The surface this binder covers is mostly helical, with nonpolar patches, exposed backbone and a few arginines, bordered by loops and strands. It belongs to the target, a thiamine pyrophosphate enzyme N-terminal TPP-binding domain-containing protein.

Target sequence: MNKESVDAVISGLKKAGVSVVCYLPDSLLKELYPALDADPDIRTIPVTNEGEGAAICGGVFLSGRKAALIMENSGLRASVEHLARLGLGSGIPVIMLMSHRGDLGENNWWAIPHGITMEPILDALRIPYRIVKDAGEIGQAISDSYAWSHTAYHHSAVVLSGGIVR

Starting binder, a 77-residue minibinder: SAESRIRAEKLSRFLADQNSAPMTEDIALVLKGLAANEDEGIGNPEIRKAVEDGLEKMKKDPNADPRAIESLERLLA

Computed backbone of the complex, before any changes:
Amino acid sequence: MNKESVDAVISGLKKAGVSVVCYLPDSLLKELYPALDADPDIRTIPVTNEGEGAAICGGVFLSGRKAALIMENSGLRASVEHLARLGLGSGIPVIMLMSHRGDLGENNWWAIPHGITMEPILDALRIPYRIVKDAGEIGQAISDSYAWSHTAYHHSAVVLSGGIVR
Amino acid sequence: SAESRIRAEKLSRFLADQNSAPMTEDIALVLKGLAANEDEGIGNPEIRKAVEDGLEKMKKDPNADPRAIESLERLLA
């Protein structure tokens, strides 16, 4: 992940008013997590399970603050129960930023399930998403995700793909 | 405020969904997130009322998990 994309994610989150980030670190976004930890305006909460991160982010929303859950797209499968209860059950929105493993051009056999199951799971949970491929798209995608989720009271996702993760 | 009333209503709805062990763990994690802002979390009267009402309903429910009750009581203490 290049510096321009790291800066665009952090700037986009801060402009949206995000003060809390729950994350499970992954290799595609490895440069992002230390930069988040170092930012004095963002409280980071590292988790060992992405679903726990979703629940914590839901609580942050209920406290009147804005949070983001940042993870690999495999974490979507780990979060299905939490996301269903929070969003579909109670209308508690969680905004997710996910690295895009398993897209066309993937060379790692273990990453293929992460890509091919992502969109069907998002659709089954009725989670709108935007796949962004360039650093210049990140800020607007984050802004649009918070605006939508805090109007509809449901989850949304920004998928960090293409040149962002390469 | 209108926003804090919406958040309190959603919290009340979340706490009413208490029918499994995974739900008890989710309650504890949501309460951890709620602590990110005490003034607008448990310090907000509408949020506090939602927690108190949820706790009262759980105490009357013979199927409520005692661990969920304990988590809410600890928050209100």

The binder's first helix lies against the target's Leu62, Tyr153 and the stretch from Arg85 to Ile92. Its second helix runs from the target's His82, past Ala55, Ile56 and Gly59, to Arg65. Every structure here, and every gain, loss or tie in binding, is a computed estimate rather than a measurement. Each design is made from, and compared with, the best so far, called the working design.

## Design 1: positions 34 and 36

The edits are Leu34Arg + Ala36Leu. Leu34 rests on the target's Leu62 and Ser63 and shares a backbone hydrogen bond with Gly59, while Ala36's backbone bonds to the target's Arg65. The prediction is a much worse binder.

Arg34 keeps those contacts and Leu36 reaches the target's Val20 and Arg43, but the binder's Lys32 leaves target Ile56. A charge beside nonpolar Leu62 may be costly, though this pair cannot assign blame.

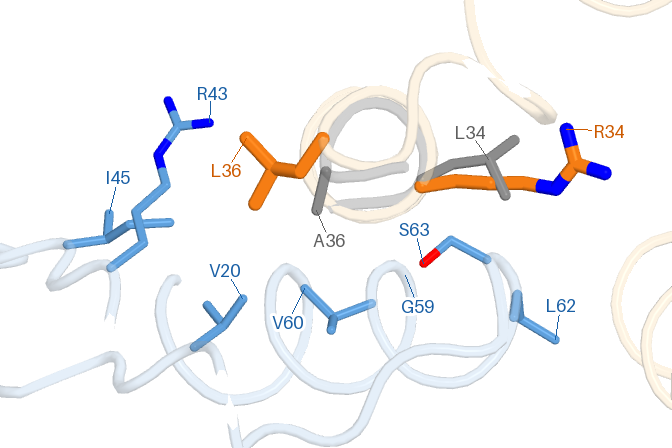
Leu34Arg + Ala36Leu near target Val20, Arg43, Leu62 and Ser63, with old side chains gray, new ones orange and target residues blue. Throughout, dashed lines are the polar contacts of just the one model drawn; a bond that most other predictions lack is treated as absent in the text.

## Design 2: positions 14 and 40

In Phe14His + Glu40Thr, the phenylalanine sits against the target's Leu86, Ser90 and Ile92, and the glutamate only grazes Leu62 and Ser63. Affinity is estimated to be lower than the working design's.

His14 keeps those neighbours, adds target Arg85 and hydrogen-bonds to Ser90, while Thr40 bonds to the target's Ser63 backbone. Binder residues 34 and 36 lose their backbone bonds. A polar ring may suit the greasy patch less well, but either edit could be responsible.

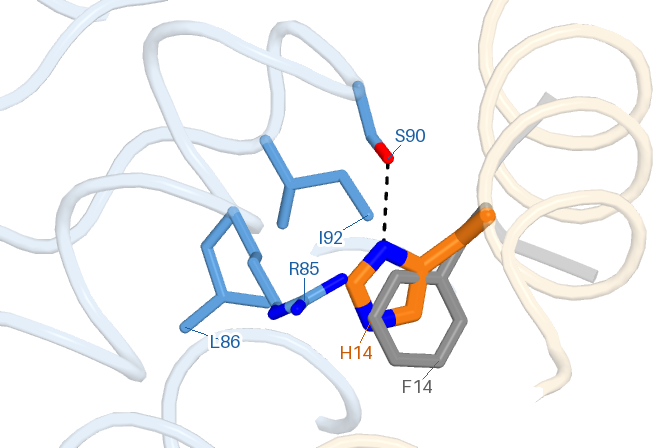
Phe14His beside target Arg85, Leu86, Ser90 and Ile92.

## Design 3: position 26

Asp26Tyr replaces a side chain that hydrogen-bonds to the target's His82. This variant is predicted to preserve affinity.

The ring lies against the target's Glu81, His82 and Arg85. Broader packing plausibly makes up for the lost bond, so the aspartate appears replaceable.

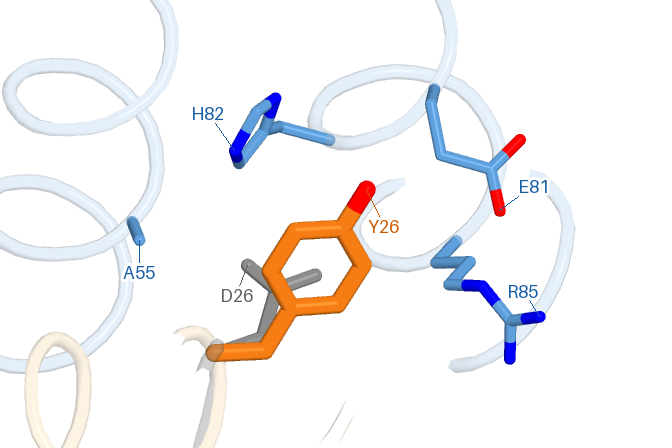
Asp26Tyr near target Ala55, Glu81, His82 and Arg85.

## Design 4: position 13

Arg13Ala shortens a residue that touches the target's Ser90 and hydrogen-bonds to the Gly89 backbone. Modelled with the target, the variant seems to bind about as well as the working design.

Alanine still touches Ser90 but cannot make the bond. That bond probably earns little, as is common when water can stand in for a flexible side chain.

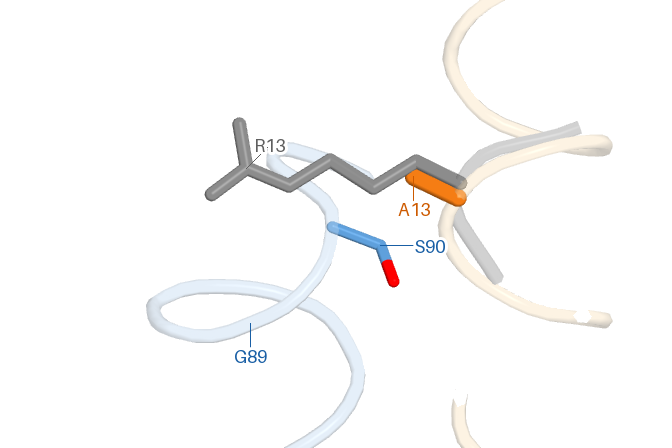
Arg13Ala beside target Gly89 and Ser90.

## Design 5: position 41

Gly41Tyr alters a binder loop residue that just brushes the target's Ser63. The result is much weaker predicted binding.

Tyr41 finds no lasting partner, and the binder's Arg7 moves its hydrogen bond from the backbone of target Leu62 to that of Phe61. These contacts hardly explain so large a loss. Glycine allows backbone angles that other residues resist, and the loop may need them.

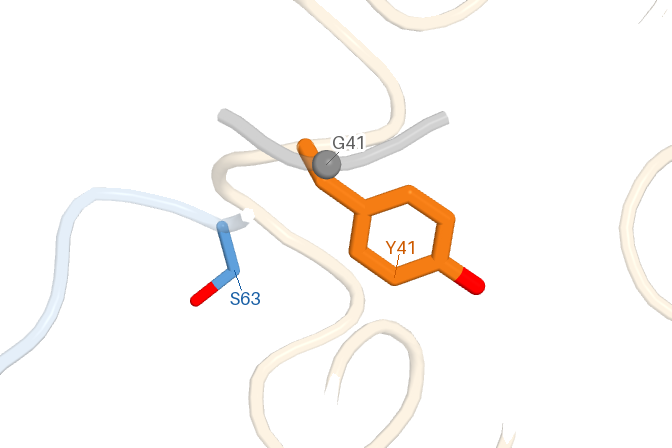
Gly41Tyr near target Ser63.

## Design 6: positions 6 and 11

Ile6Phe + Leu11Val changes two first-helix residues, which contact the target's Tyr153 and Leu62 respectively. Estimated affinity falls far below that of the working design.

Both new residues keep the same partners, while the binder's Arg7 loses its packing against target Phe61 and Lys10 gains Ile92. Valine is shorter than leucine and less comfortable in a helix, and phenylalanine is bulkier than isoleucine. Either could spoil the fit.

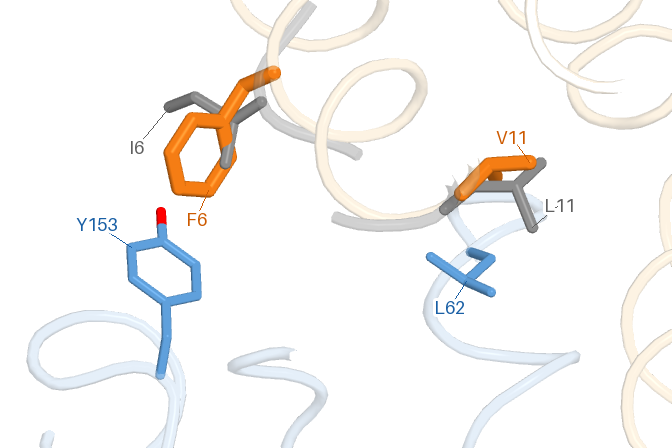
Ile6Phe + Leu11Val against target Tyr153 and Leu62.

## Design 7: position 7

Arg7Gly removes a side chain that lies along the target's Phe61, Leu62 and Gly64 and hydrogen-bonds to the Leu62 backbone. This variant is predicted to lower affinity sharply.

Gly7 scarcely reaches Leu62. Further along, the binder's Phe14 loses its contact with target Leu86 and its bond to Ser90, and Asp17 loses its salt bridge to target Arg85. New bonds from binder residues 36 and 37 do not compensate. Arg7 probably anchors the helix, which glycine may also destabilize.

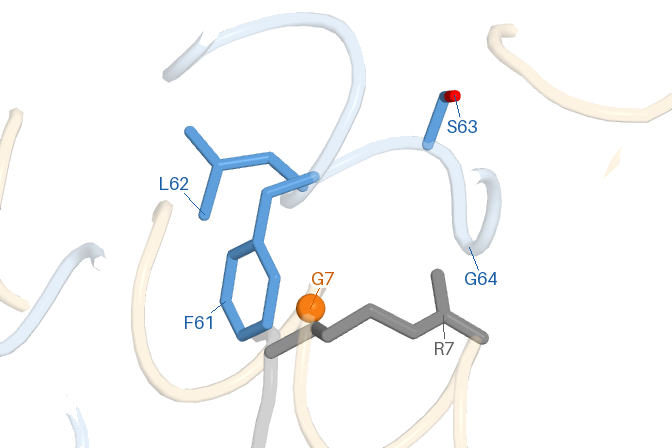
Arg7Gly beside target Phe61, Leu62, Ser63 and Gly64.

## Design 8: position 40

Glu40Gln neutralizes a loop residue in glancing contact with the target's Leu62 and Ser63. In the modelled complex, it seems no different as a binder.

Glutamine is just as peripheral, which suggests that the negative charge contributes little here.

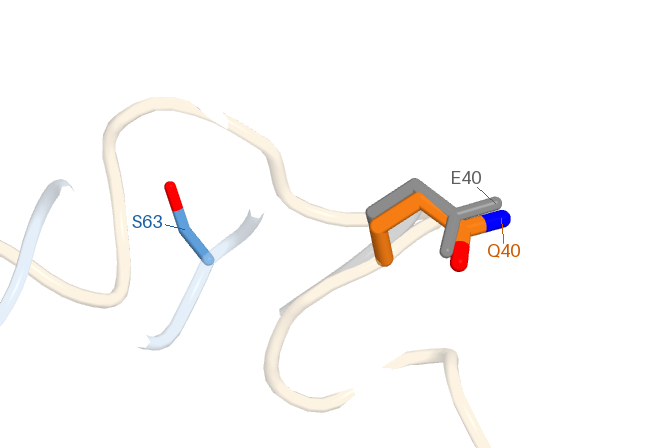
Glu40Gln near target Ser63.

## Design 9: positions 30 and 36

In Val30Tyr + Ala36Gly, the valine rests on the target's Ala55 and the alanine's backbone bonds to Arg65. The prediction is a far weaker binder.

The binder settles into a different position. Tyr30 meets the target's Ile45 and Val60, Gly36 loses its hold, and the binder's Asp26 no longer bonds to target His82. The ring may be too large for valine's place, or glycine may loosen the helix end.

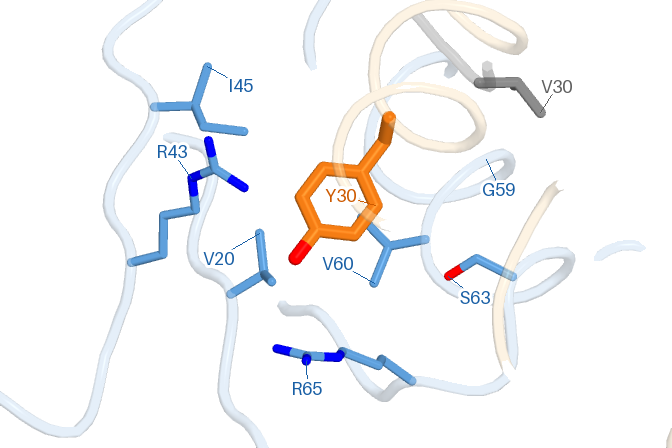
Val30Tyr near target Ile45, Gly59 and Val60, with the old binder overlaid on the new pose.

## Design 10: position 36

Ala36Leu now comes alone, at the residue whose backbone bonds to the target's Arg65. Its affinity is estimated to be higher than that of the starting binder, and it becomes the working design.

Leucine keeps the bond and extends to the target's Val20, probably burying nonpolar surface beyond alanine's reach. This also points to Leu34Arg as the likely trouble in design 1: a helpful edit can be masked by its companion.

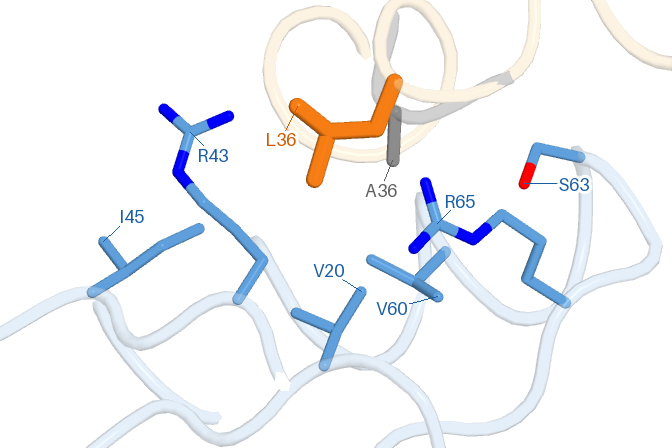
Ala36Leu among target Val20, Arg43, Ile45, Val60 and Arg65.

## Design 11: positions 6 and 36

Ile6Val + Leu36Ile trims the residue touching the target's Tyr153 and reshapes the one that touches Val20 and bonds to Arg65. The pair is predicted to preserve affinity, so the working design stays.

Val6 still meets Tyr153. Ile36 gives up both old contacts and leans on the target's Arg43 and Val60. Unless the edits offset each other, this corner seems to accept nonpolar bulk in more than one arrangement.

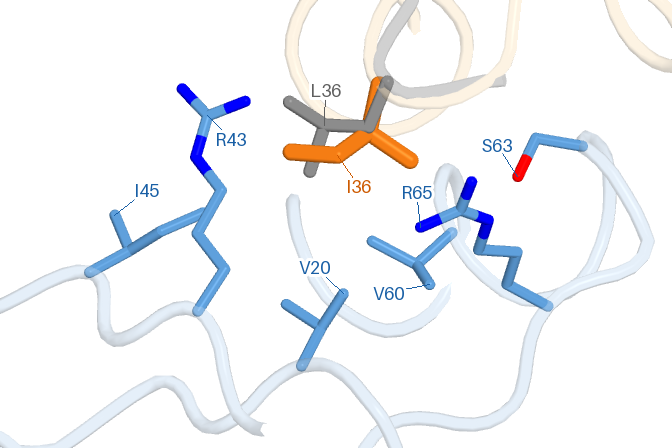
Leu36Ile near target Val20, Arg43, Val60 and Arg65.

## Design 12: positions 33 and 34

Next is Gly33Lys + Leu34Gln. Gly33 skims the target's Ile56, Gly59, Val60 and Ser63, and Leu34 covers Leu62 and Ser63 while bonding to Gly59. Modelled in complex, the variant appears to bind much more weakly.

The binder moves on the surface, and its Leu36 loses target Val20 and Arg65. Lys33 ends up near the target's Arg43, positive against positive, while Gln34 trades its old contacts for a hydrogen bond to Ser63. Repulsion and lost packing are both plausible causes.

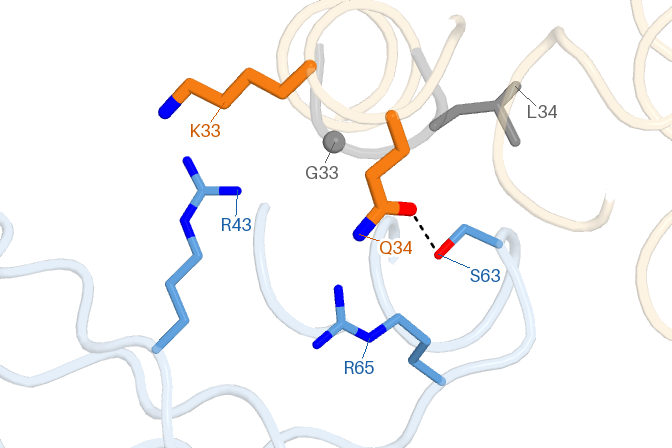
Gly33Lys + Leu34Gln near target Arg43, Ser63 and Arg65, with the old binder overlaid on the new pose.

## Design 13: positions 18 and 26

Gln18Tyr + Asp26Met changes a loop glutamine with no consistent target contact and the aspartate bonded to the target's His82. The prediction is a better binder, and both edits join Leu36 in the working design.

Met26 nestles against the target's His82, Arg85 and Leu86, while Tyr18 stays off the target. Flexible methionine reaches nonpolar Leu86, which tyrosine missed in design 3. That is an attractive explanation, but neither edit is tested alone, and Tyr18 could act through the binder's own structure.

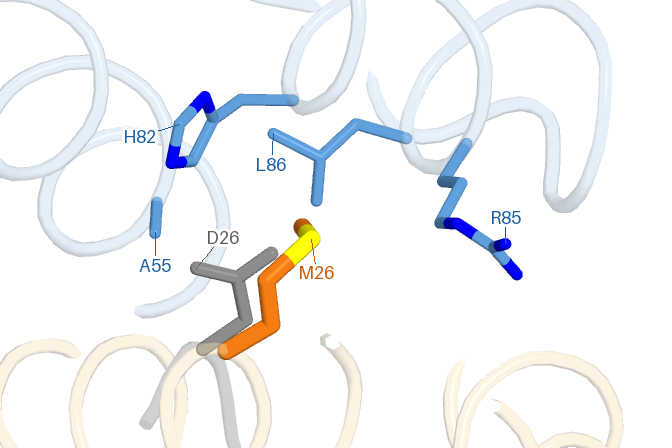
Asp26Met near target Ala55, His82, Arg85 and Leu86.

## Design 14: position 33

Gly33Ser adds a small side chain where the binder passes lightly over the target's Ile56, Gly59, Val60 and Ser63. Estimated affinity is lower than the working design's.

Ser33 touches the first three and hydrogen-bonds to the Ile56 backbone. However, the binder's Leu34 loses its bond to target Gly59, Lys32 leaves Ile56, and Leu36 leaves Val20. Even serine seems to wedge the helices apart.

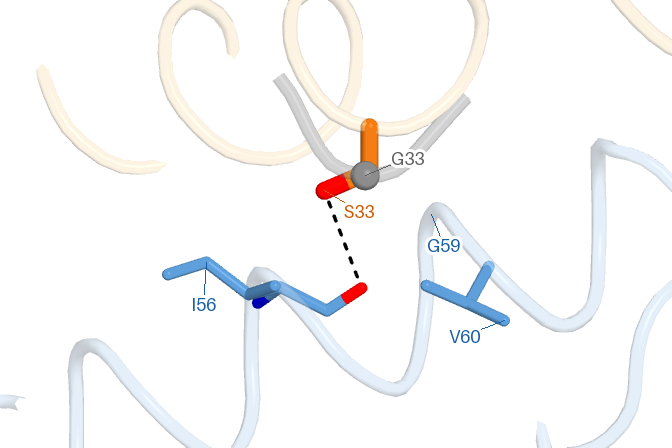
Gly33Ser against target Ile56, Gly59 and Val60.

## Design 15: position 36

Leu36Met replaces the leucine that contacts the target's Val20 and bonds to Arg65. This variant is expected to preserve affinity, and leucine is retained.

Met36 keeps both interactions and spreads onto the target's Arg43, Ile45 and Val60. Touching more residues need not mean stronger predicted binding, perhaps because immobilizing a flexible chain has its own cost.

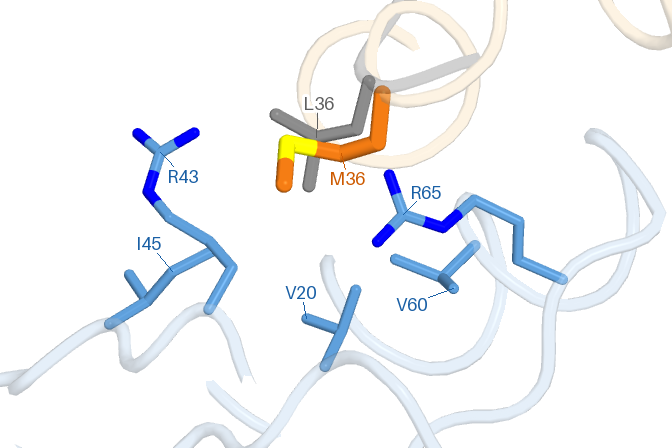
Leu36Met among target Val20, Arg43, Ile45, Val60 and Arg65.

## Design 16: positions 34 and 40

In Leu34Tyr + Glu40Ser, the leucine lies on the target's Leu62 and Ser63 and bonds to Gly59, while the glutamate sits at the fringe of that patch. In the model, the variant looks a much weaker binder.

Tyr34 keeps leucine's contacts and Ser40 settles against Ser63. The binder's Leu36 slides from target Val20 to Ile45, and its Ser20 loses a bond to target Arg85. The contacts leave the size of the drop unexplained. Every design replacing Leu34 fares poorly, though each carries a second edit.

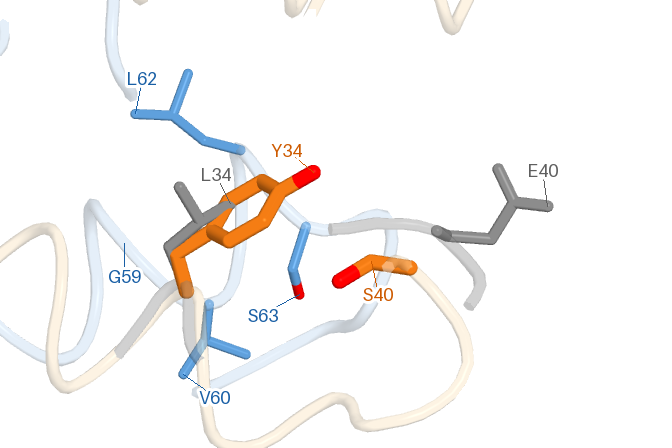
Leu34Tyr + Glu40Ser near target Gly59, Val60, Leu62 and Ser63.

## Design 17: position 33

Gly33Trp puts the largest side chain at the glycine facing the target's Ile56, Gly59, Val60 and Ser63. The prediction is a much worse binder.

Trp33 contacts the target's Arg43, Ile45, Ile56 and Gly59. As with serine, the binder's Leu34 loses its bond to Gly59 and Lys32 leaves Ile56. The likeliest reading is that close approach here leaves no room for a side chain.

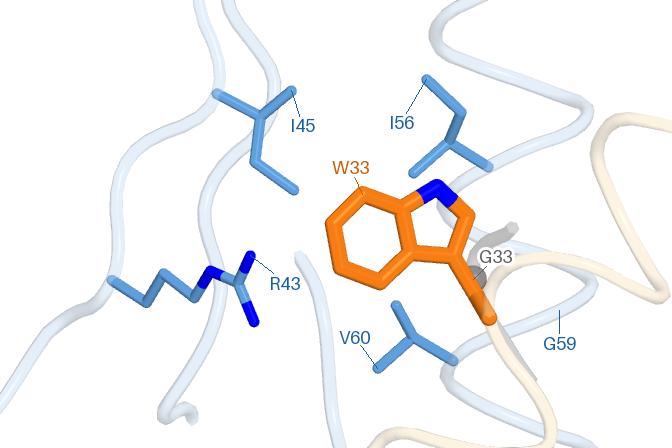
Gly33Trp against target Arg43, Ile45, Ile56 and Gly59.

## What the target wants

The best design overall is design 13, carrying Gln18Tyr + Asp26Met + Ala36Leu. It is predicted to bind far better than the starting binder, with a confidently modelled interface.

Final sequence: SAESRIRAEKLSRFLADYNSAPMTEMIALVLKGLALNEDEGIGNPEIRKAVEDGLEKMKKDPNADPRAIESLERLLA

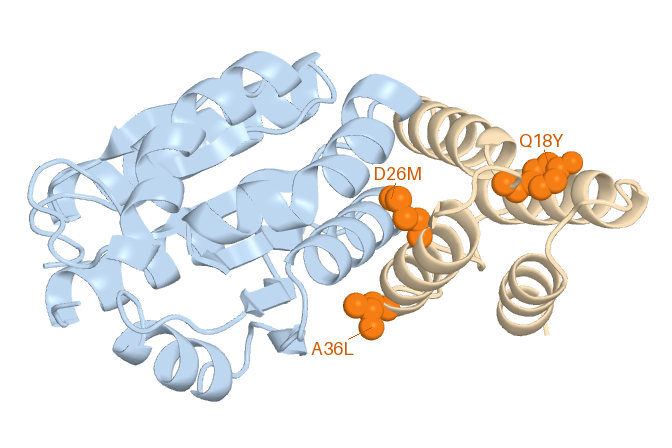
The whole final complex, with the target pale blue, the binder pale orange and side chains that differ from the start as orange spheres.

On the binder's first helix, the predictions favor keeping Arg7 along the target's Phe61 and Leu62. With less certainty, since these edits come in pairs, they favor a modest aliphatic residue at 6, leucine at 11 and phenylalanine at 14, facing the target's Tyr153, Leu62 and Leu86 respectively. The side chain of binder Arg13 and the charge of Glu40 appear dispensable.

On the second helix, they favor glycine at 33 and, again from paired edits, valine at 30 and leucine at 34, keeping the binder close to the target's Ala55 and Gly59. Position 36 suits a medium nonpolar side chain, such as leucine, isoleucine or methionine, near target Val20 and Val60. Methionine at 26, against target His82, Arg85 and Leu86, is favored in combination with Tyr18.

The predictions argue against adding any side chain at 33, putting charge or a large ring at 34, or adding bulk at the loop's Gly41. New hydrogen bonds and extra contacts seem worthwhile only when the close fit of the two helices survives them.